Q: The target is a bacterial cytoplasmic protein, or possibly one domain of it.

Target sequence: MGIKELLPIGSVVLLEGGEKKLMIFGIKQTADDVEYDYIGVIYPEGNLGNDQGQFFFQHEDIKEVIFKGYEDDERENFIGRLADFYAKQG

Starting minibinder: SMSERERILERLREELMQVMRRLLGPDYDELSREELEEILEHLERIKAYLEENFGDDNSPRAKRVKQKVQQLIIAVRNRLR

Here is the predicted structure of the unmutated complex.
């Protein structure tokens, strides 16, 4: 999946098999040598000062997008620079 | 029709989906430390089985199951911290 096709942070999603919603707060995150499209936190609890509510996942894990996060020119510029970075990595 | 290896992978996928339902179900925060440790032990057994029996299988189905088990191990470890 292309970088520019990633959901913006702040998006709220349901994963296949899950009933608790997650809010995306990061993209292209690595854990245990695996790169995930997203990291989210349990909604509505959010970050409670630890990583217990955090969940790494791929875009293909998403069953439903409940709310698409905020997008503006700053986000567009950032995602463009991120896409350029990944294109140079090969 | 499914081969025996594909049937095994589908059974494992179903087991991993049941774990997902416990971790992200309506009662997700009621899982005890003992229950989380039991889930982690189960996931680690699945991971070891995949490494031993599907280590060289790079088919899309095998990759998805391998990725899902690792995803869930991380999630349970995060819960246990």
């Amino acid at each position: 999946m292309g970088i520019k096709e990633l959901l913006p942070i702040g998006s709220v999603v349901l994963l296949e098999g899950g009933e608790k919603k997650l809010m995306i707060f990061g993209i292209k995150q690595t854990a245990d040598d695996v790169e995930y499209d997203y990291i989210g936190v349990i909604y509505p609890e959010g970050n409670l000062g630890n990583d217990q509510g955090q969940f790494f996942f791929q875009h293909e894990d998403i069953k439903e997008v409940i709310f698409k996060g905020y997008e503006d020119d700053e986000r567009e510029n950032f995602i463009g620079r991120l896409a350029d970075f990944y294109a140079k990595q090969g | 029709s499914m081969s025996e290896r594909e049937r095994i992978l589908e059974r494992l996928r179903e087991e991993l989906m049941q774990v997902m339902r416990r971790l992200l179900g309506p009662d997700y925060d009621e899982l005890s430390r003992e229950e989380l440790e039991e889930i982690l032990e189960h996931l680690e057994r699945i991971k070891a089985y995949l490494e031993e029996n599907f280590g060289d299988d790079n088919s899309p189905r095998a990759k998805r199951v391998k990725q899902k088990v690792q995803q869930l191990i991380i999630a349970v470890r995060n819960r246990l911290r």

Nothing here has been measured: all structures and effects on binding are model predictions.

Q: The first mutant is M20Y, in the binder's first helix, where methionine rests against target G17 and F55. What happens?

A: Predicted affinity falls sharply. Tyrosine keeps F55 but loses G17, so its rigid ring probably fits poorly against this target loop.

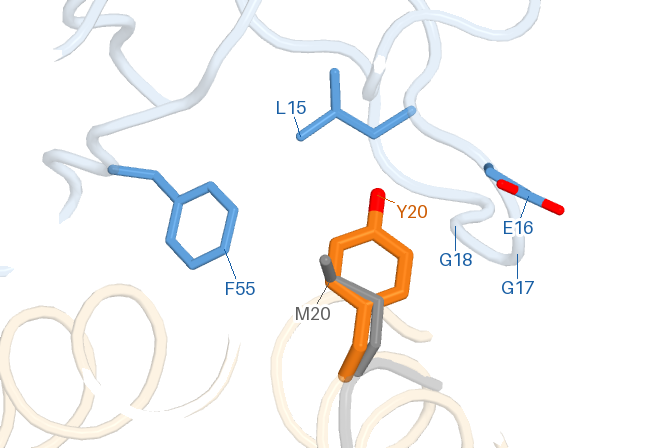
M20Y near target G17 and F55, with the old side chain gray, the new one orange and target residues blue. Only one of the repeated predictions is pictured each time, with dashes for its possible hydrogen bonds; the text counts only contacts that most of the models share.

Q: What about L24R? This binder loop leucine touches target L22 and F55, and its backbone hydrogen-bonds with that of E19 and K20.

A: Predicted binding is greatly reduced. No reliable bound arrangement emerges, but a charge is likely unwelcome among these hydrophobic side chains.

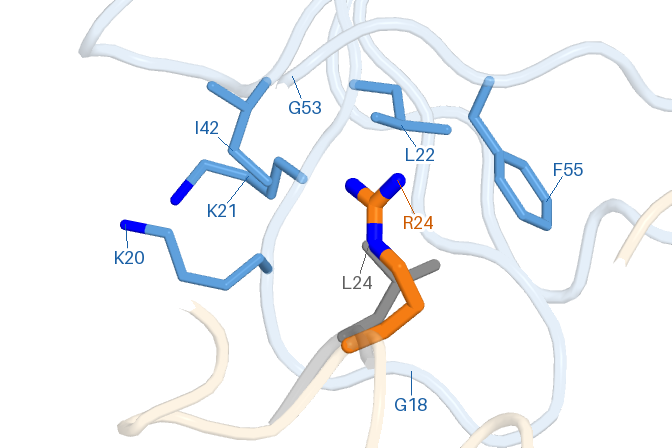
L24R near target K20, L22 and F55.

Q: A75M/R77E/R79H alters the third helix. A75 touches target F55, R77 forms a salt bridge with D32, and R79 makes a backbone hydrogen bond to Q52.

A: This is expected to reduce affinity severely. M75 still meets F55 and H79 bonds to Q52, but E77 puts a negative charge beside D32. Repulsion may contribute, though the three changes cannot be separated.

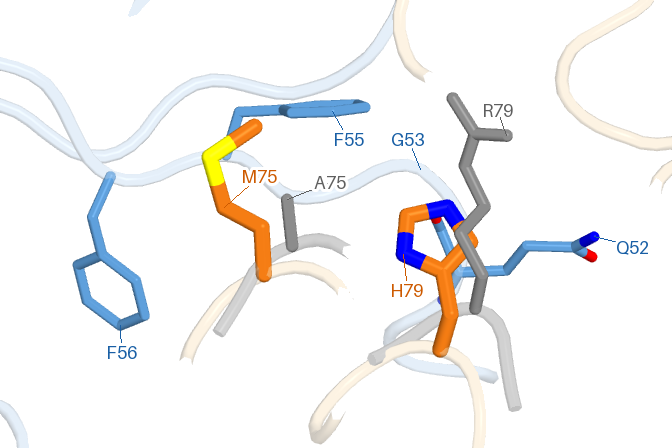
R79H and A75M near target Q52 and F55.

Q: And N78R, where the third-helix asparagine lies against target D51?

A: Predicted binding is improved, and this becomes the running best. Arginine forms a salt bridge with D51, hydrogen-bonds to Q54 and reaches F56. Its length and charge seem suited to an acidic loop beside an aromatic ring.

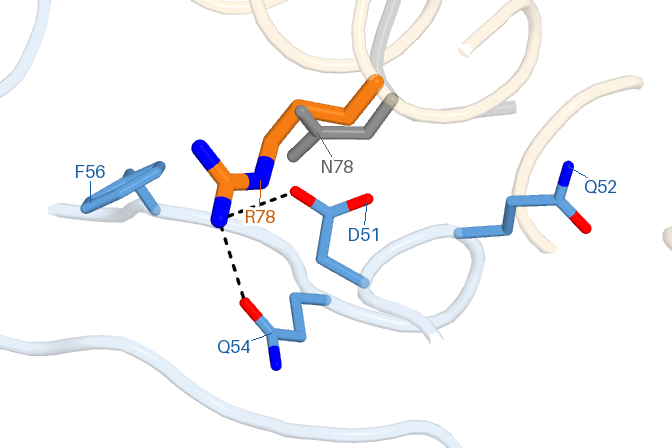
N78R near target D51, Q54 and F56.

Q: M17Q/L24I/R78W changes that arginine, the leucine beside target L22 and F55, and a methionine grazing E16 and G17.

A: Predicted affinity holds level, so the running best stands. Q17 touches G17, while I24 keeps the backbone bonds and meets G18, I42 and F55. W78 loses the salt bridge but retains the Q54 bond and covers I39, D51 and F56, perhaps compensating through packing.

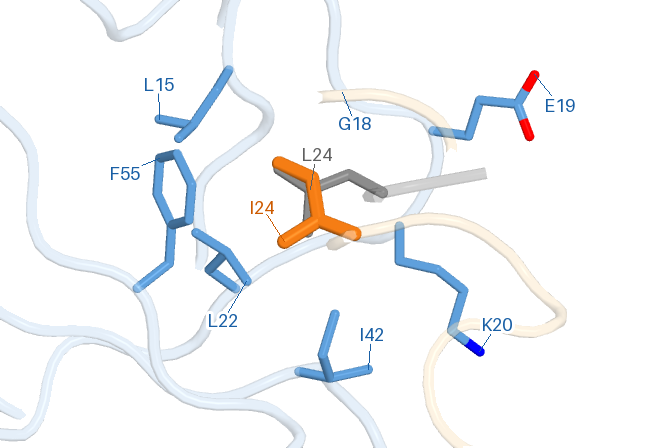
L24I near target G18, I42 and F55.

Q: In Q70N/I74K, Q70 only brushes target D32 and Y36, while I74 sits against A31, D32, Y36 and F56. How does it fare?

A: There is a large fall in predicted affinity. The binder shifts, N70 skims D32, and K74 finds no lasting partner. Losing a hydrophobic anchor is the likelier cause, though neither change is isolated.

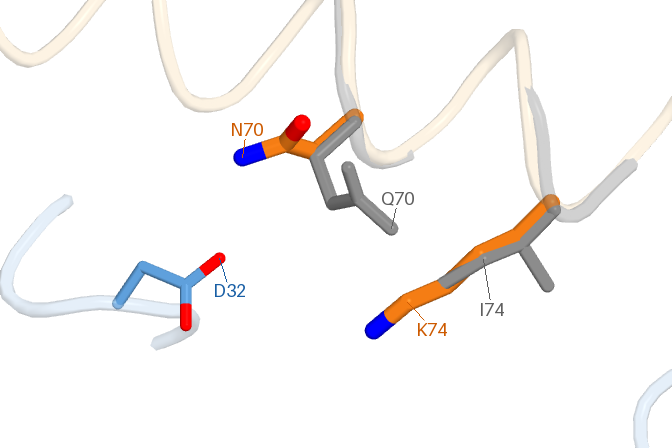
I74K and Q70N near target D32, with the old binder laid onto the new pose.

Q: What does R78Y/R79T do? R78 engages target D51, Q54 and F56, and R79 hydrogen-bonds with Q52.

A: Predicted binding is reduced. Y78 keeps only F56, and T79 hardly reaches Q52 and G53. Unlike tryptophan, tyrosine gives up both D51 and Q54, so the pair probably loosens the hold on this loop.

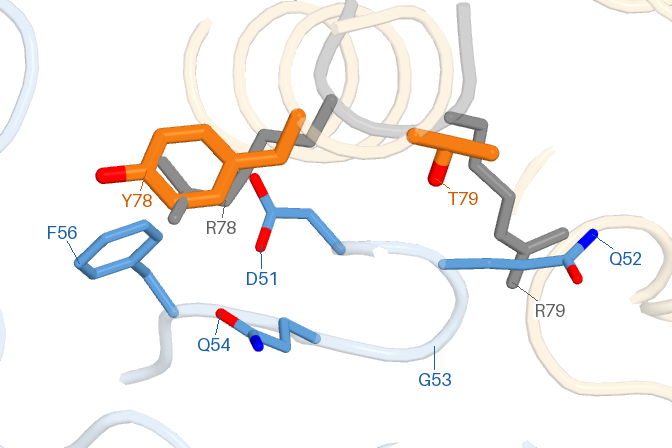
R78Y and R79T near target D51, Q52, Q54 and F56.

Q: Consider M20I/R64G/Q71A. M20 touches target L15, G17 and F55, and R64 has no regular partner. Q71 contacts Y36 and F55 and hydrogen-bonds to F56 and D61.

A: Predicted affinity rises, making this the running best. I20 touches only G17, and G64 remains without a partner. A71 nestles against Y36 and F56, with a backbone hydrogen bond to Y36, and binder L23 gains F55. Smaller side chains may let the helices settle closer, but no single change can take the credit.

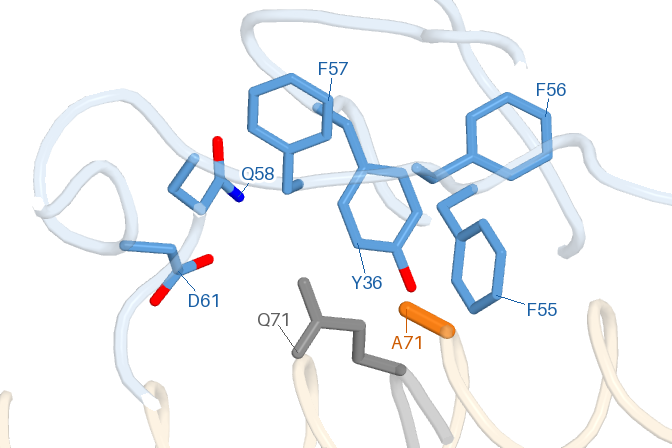
Q71A near target Y36, F55, F56 and D61.

Q: L24I/P26A alters the binder loop, where L24 contacts target K20, L22 and F55, and P26 touches E19.

A: Predicted binding is essentially unchanged, and neither change is kept. I24 adds G18 and A26 makes a backbone bond to E19, while binder Y28 loses its hydrogen bond to E45. These small shifts may cancel.

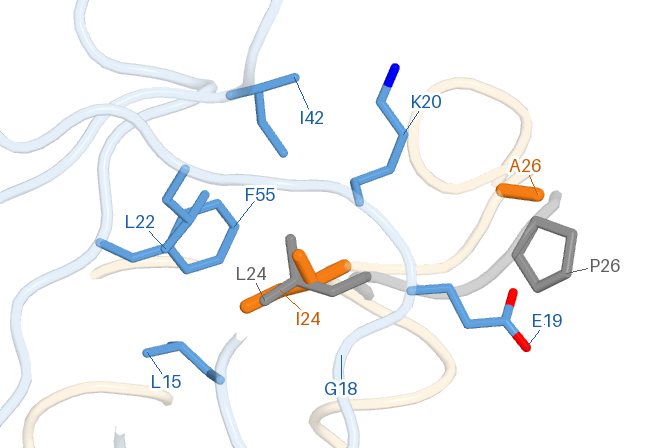
L24I and P26A near target G18, E19, K20 and L22.

Q: What about L24I/Q70V, which changes the same leucine and a glutamine now hydrogen-bonded to target D32?

A: The pair is expected to enhance affinity and becomes the running best. I24 again adds G18. V70 lightly touches A31, D32, V34 and Y36, and binder I74 gains A31 and D32. Since L24I brought no gain in other combinations, valine may matter more, perhaps by helping I74 settle.

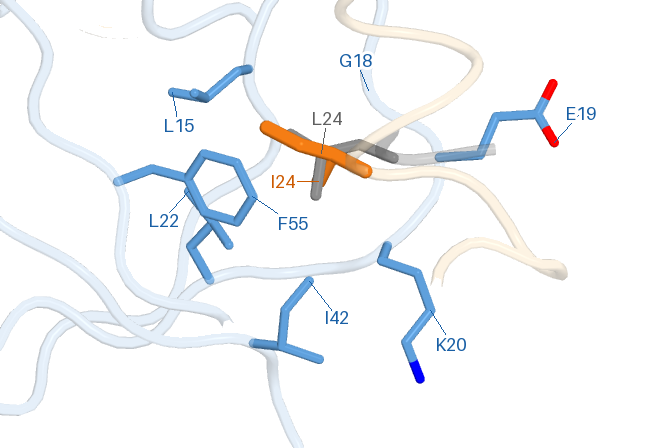
L24I near target G18, K20, L22 and F55.

Q: R13K/V70R/A75W replaces that valine, the alanine against target F55, and a first-helix arginine salt-bridged to E16.

A: Predicted affinity drops steeply. K13 loses E16, although R70 forms a salt bridge with D32 and W75 reaches L15, F55 and F56. Binder L23 loses F55, and I24 loses its packing against K20 and L22, suggesting that tryptophan crowds them away.

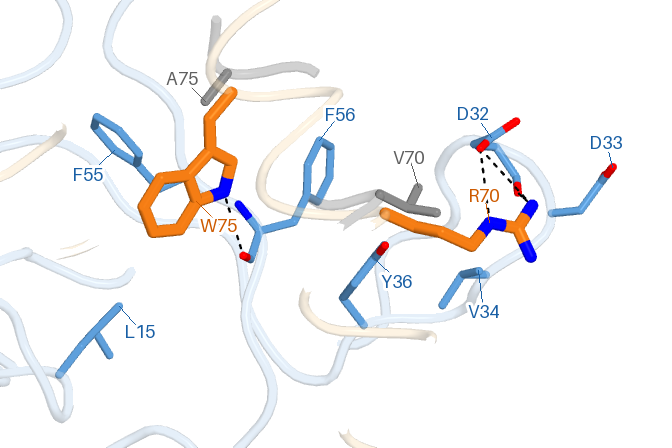
V70R and A75W near target L15, D32, F55 and F56.

Q: And I24L/Q67A? I24 contacts target G18, K20, L22 and F55. Q67, in the third helix, touches V34 and hydrogen-bonds to Y36 and Q58.

A: Predicted binding stays about the same, as does the running best. L24 gives up only G18, and A67 keeps just the backbone bond to Y36. Either hydrophobic residue apparently serves at 24.

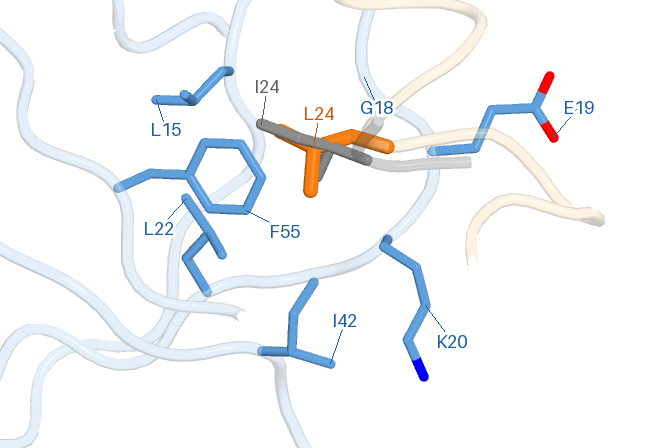
I24L near target G18, K20, L22 and F55.

Q: What does Q67A do alone, with the glutamine's links to target V34, Y36 and Q58 at stake?

A: It leaves predicted affinity unchanged and is not adopted. Alanine touches Y36 and keeps the backbone bond, so the contacts with V34 and Q58 look dispensable.

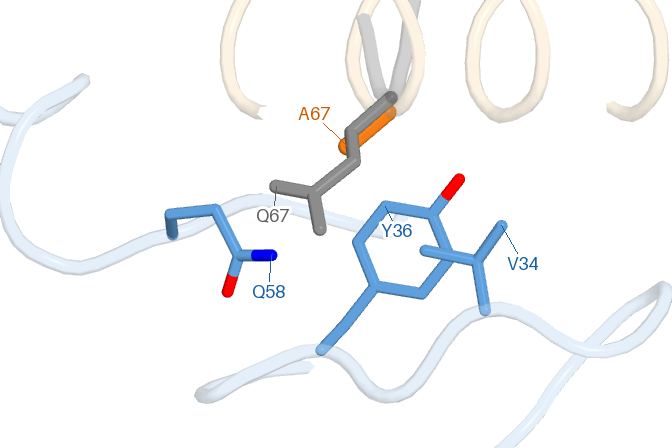
Q67A near target V34, Y36 and Q58.

Q: In I74L/A75G, I74 lies against target A31, D32 and F56, and A75 against F55.

A: Predicted binding is much reduced. L74 holds only F56, and G75 loses F55 and merely grazes Q54. Both thin the hydrophobic contact, and glycine may also weaken the helix.

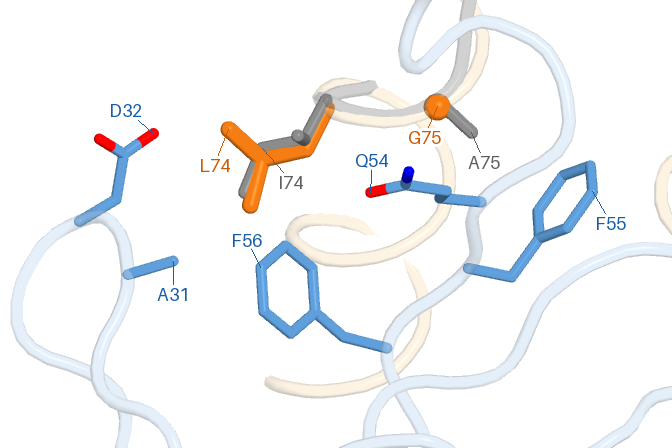
I74L and A75G near target A31, D32, F55 and F56.

Q: N58K/Q67A pairs the same glutamine with a binder loop asparagine that makes no lasting target contact.

A: Predicted affinity is about level, so nothing carries forward. K58 finds no partner, and A67 stays against Y36. Binder R78 loses its bond to Q54, which suggests that bond alone is not essential.

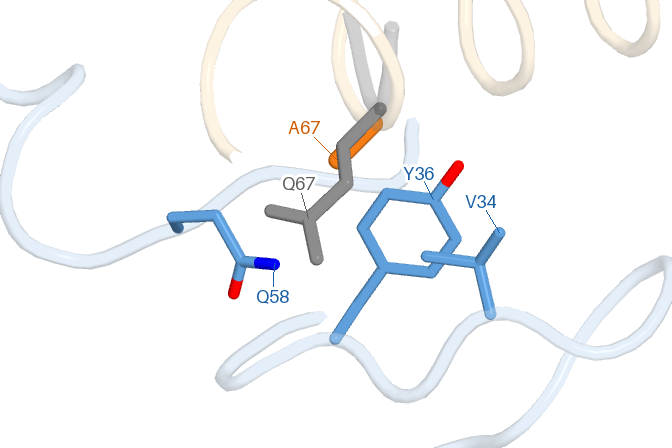
Q67A near target V34, Y36 and Q58.

Q: How about R5Q/I24L/Q67A? R5, in the first helix, has no regular partner, while I24 sits by target L22 and F55, and Q67 by V34, Y36 and Q58.

A: No real change in binding is predicted, and the running best remains. Q5 is also unengaged, L24 trades G18 for L15, and A67 keeps Y36. The main contacts survive, which probably explains the tolerance.

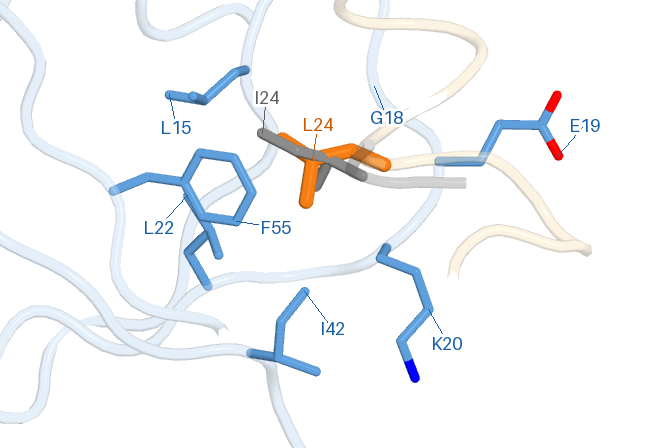
I24L near target L15, G18, L22 and F55.

Q: R21K/Q67A/K68R changes that glutamine along with two salt bridges, from R21 to target E19 and from K68 to D61.

A: Predicted binding is again unchanged, and the mutant is set aside. K21 touches G17 instead of E19, A67 keeps its Y36 bond, and R68 preserves the D61 bridge. The E19 bridge appears expendable.

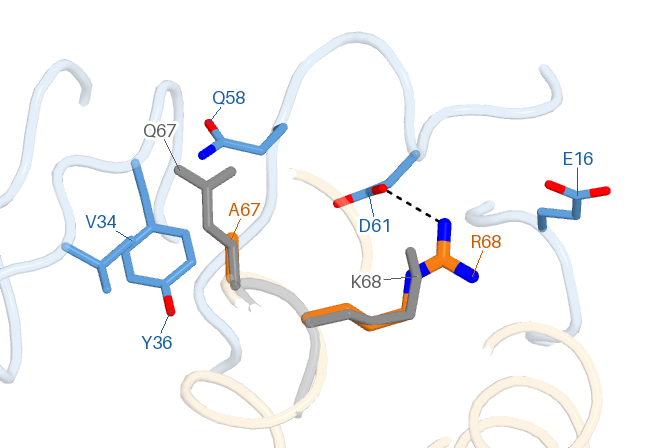
Q67A and K68R near target Y36, Q58 and D61.

Q: In I20L/A71V/R78K, I20 touches target G17, A71 sits against Y36 and F56, and R78 engages D51, Q52 and Q54.

A: A large loss of affinity is predicted. L20 keeps G17, but V71 loses the backbone bond to Y36. K78 retains the D51 salt bridge without the hydrogen bonds to Q52 and Q54. Valine may hold the helix off Y36, and lysine offers fewer bonding groups, but their shares are unknown.

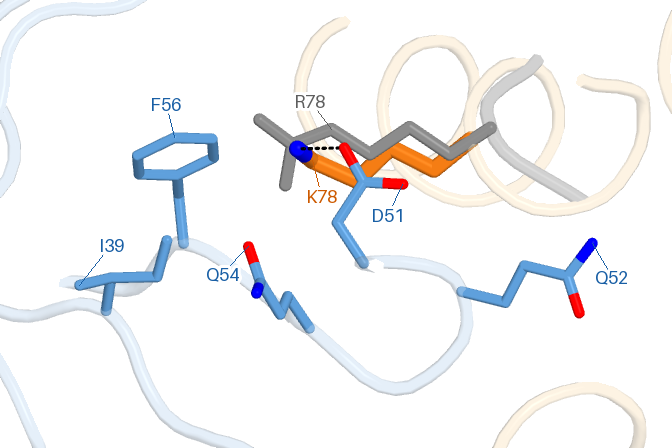
R78K near target D51, Q52 and Q54.

Q: What of I74N/A75W, at the isoleucine against target A31, D32 and F56 and the alanine against F55?

A: Predicted affinity falls a long way. N74 keeps only F56. W75 reaches L15, F55 and F56, but binder L23 and I24 lose the same contacts as with the earlier tryptophan. Crowding and a weakened hydrophobic anchor plausibly both contribute.

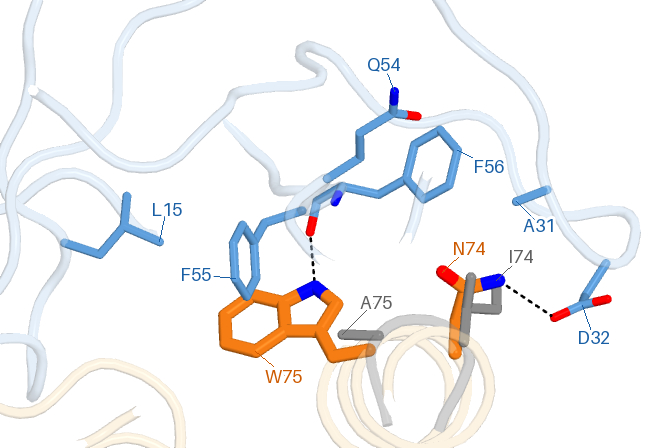
I74N and A75W near target L15, A31, F55 and F56.

Q: Which design is best overall?

A: It is M20I/L24I/R64G/Q70V/A71 in place of Q71/N78R, with far better predicted binding than the start and a confidently modelled interface.

Final sequence: SMSERERILERLREELMQVIRRLIGPDYDELSREELEEILEHLERIKAYLEENFGDDNSPRAKGVKQKVVALIIAVRRRLR

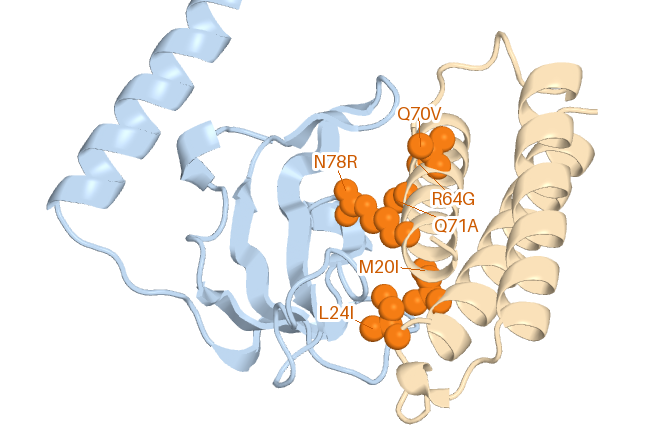
The final complex, with the target pale blue, the binder pale orange and side chains that differ from the start as orange spheres.

Q: What does this target want from a binder?

A: The predictions favor hydrophobic contact around target F55 and F56. Binder position 24 suits leucine or isoleucine, with its backbone paired to target E19 and K20. Isoleucine at 74 covers A31, D32 and F56, and alanines at 71 and 75 fit close to the aromatic rings. Isoleucine at 20 and valine at 70 belong to mutants with higher predicted affinity, though neither is tested alone.

Around this core, positive binder residues meet the target's acidic ones. The clearest gain is arginine at 78, facing D51, although tryptophan seems tolerated there. Position 68 pairs with D61 as lysine or arginine, and 67 can shrink to alanine.

The predictions disfavor arginine at 24 and tyrosine at 20. On evidence from combined changes, they also argue against replacing I74, putting glycine or bulky residues at 75, using valine at 71, and placing a negative charge beside target D32.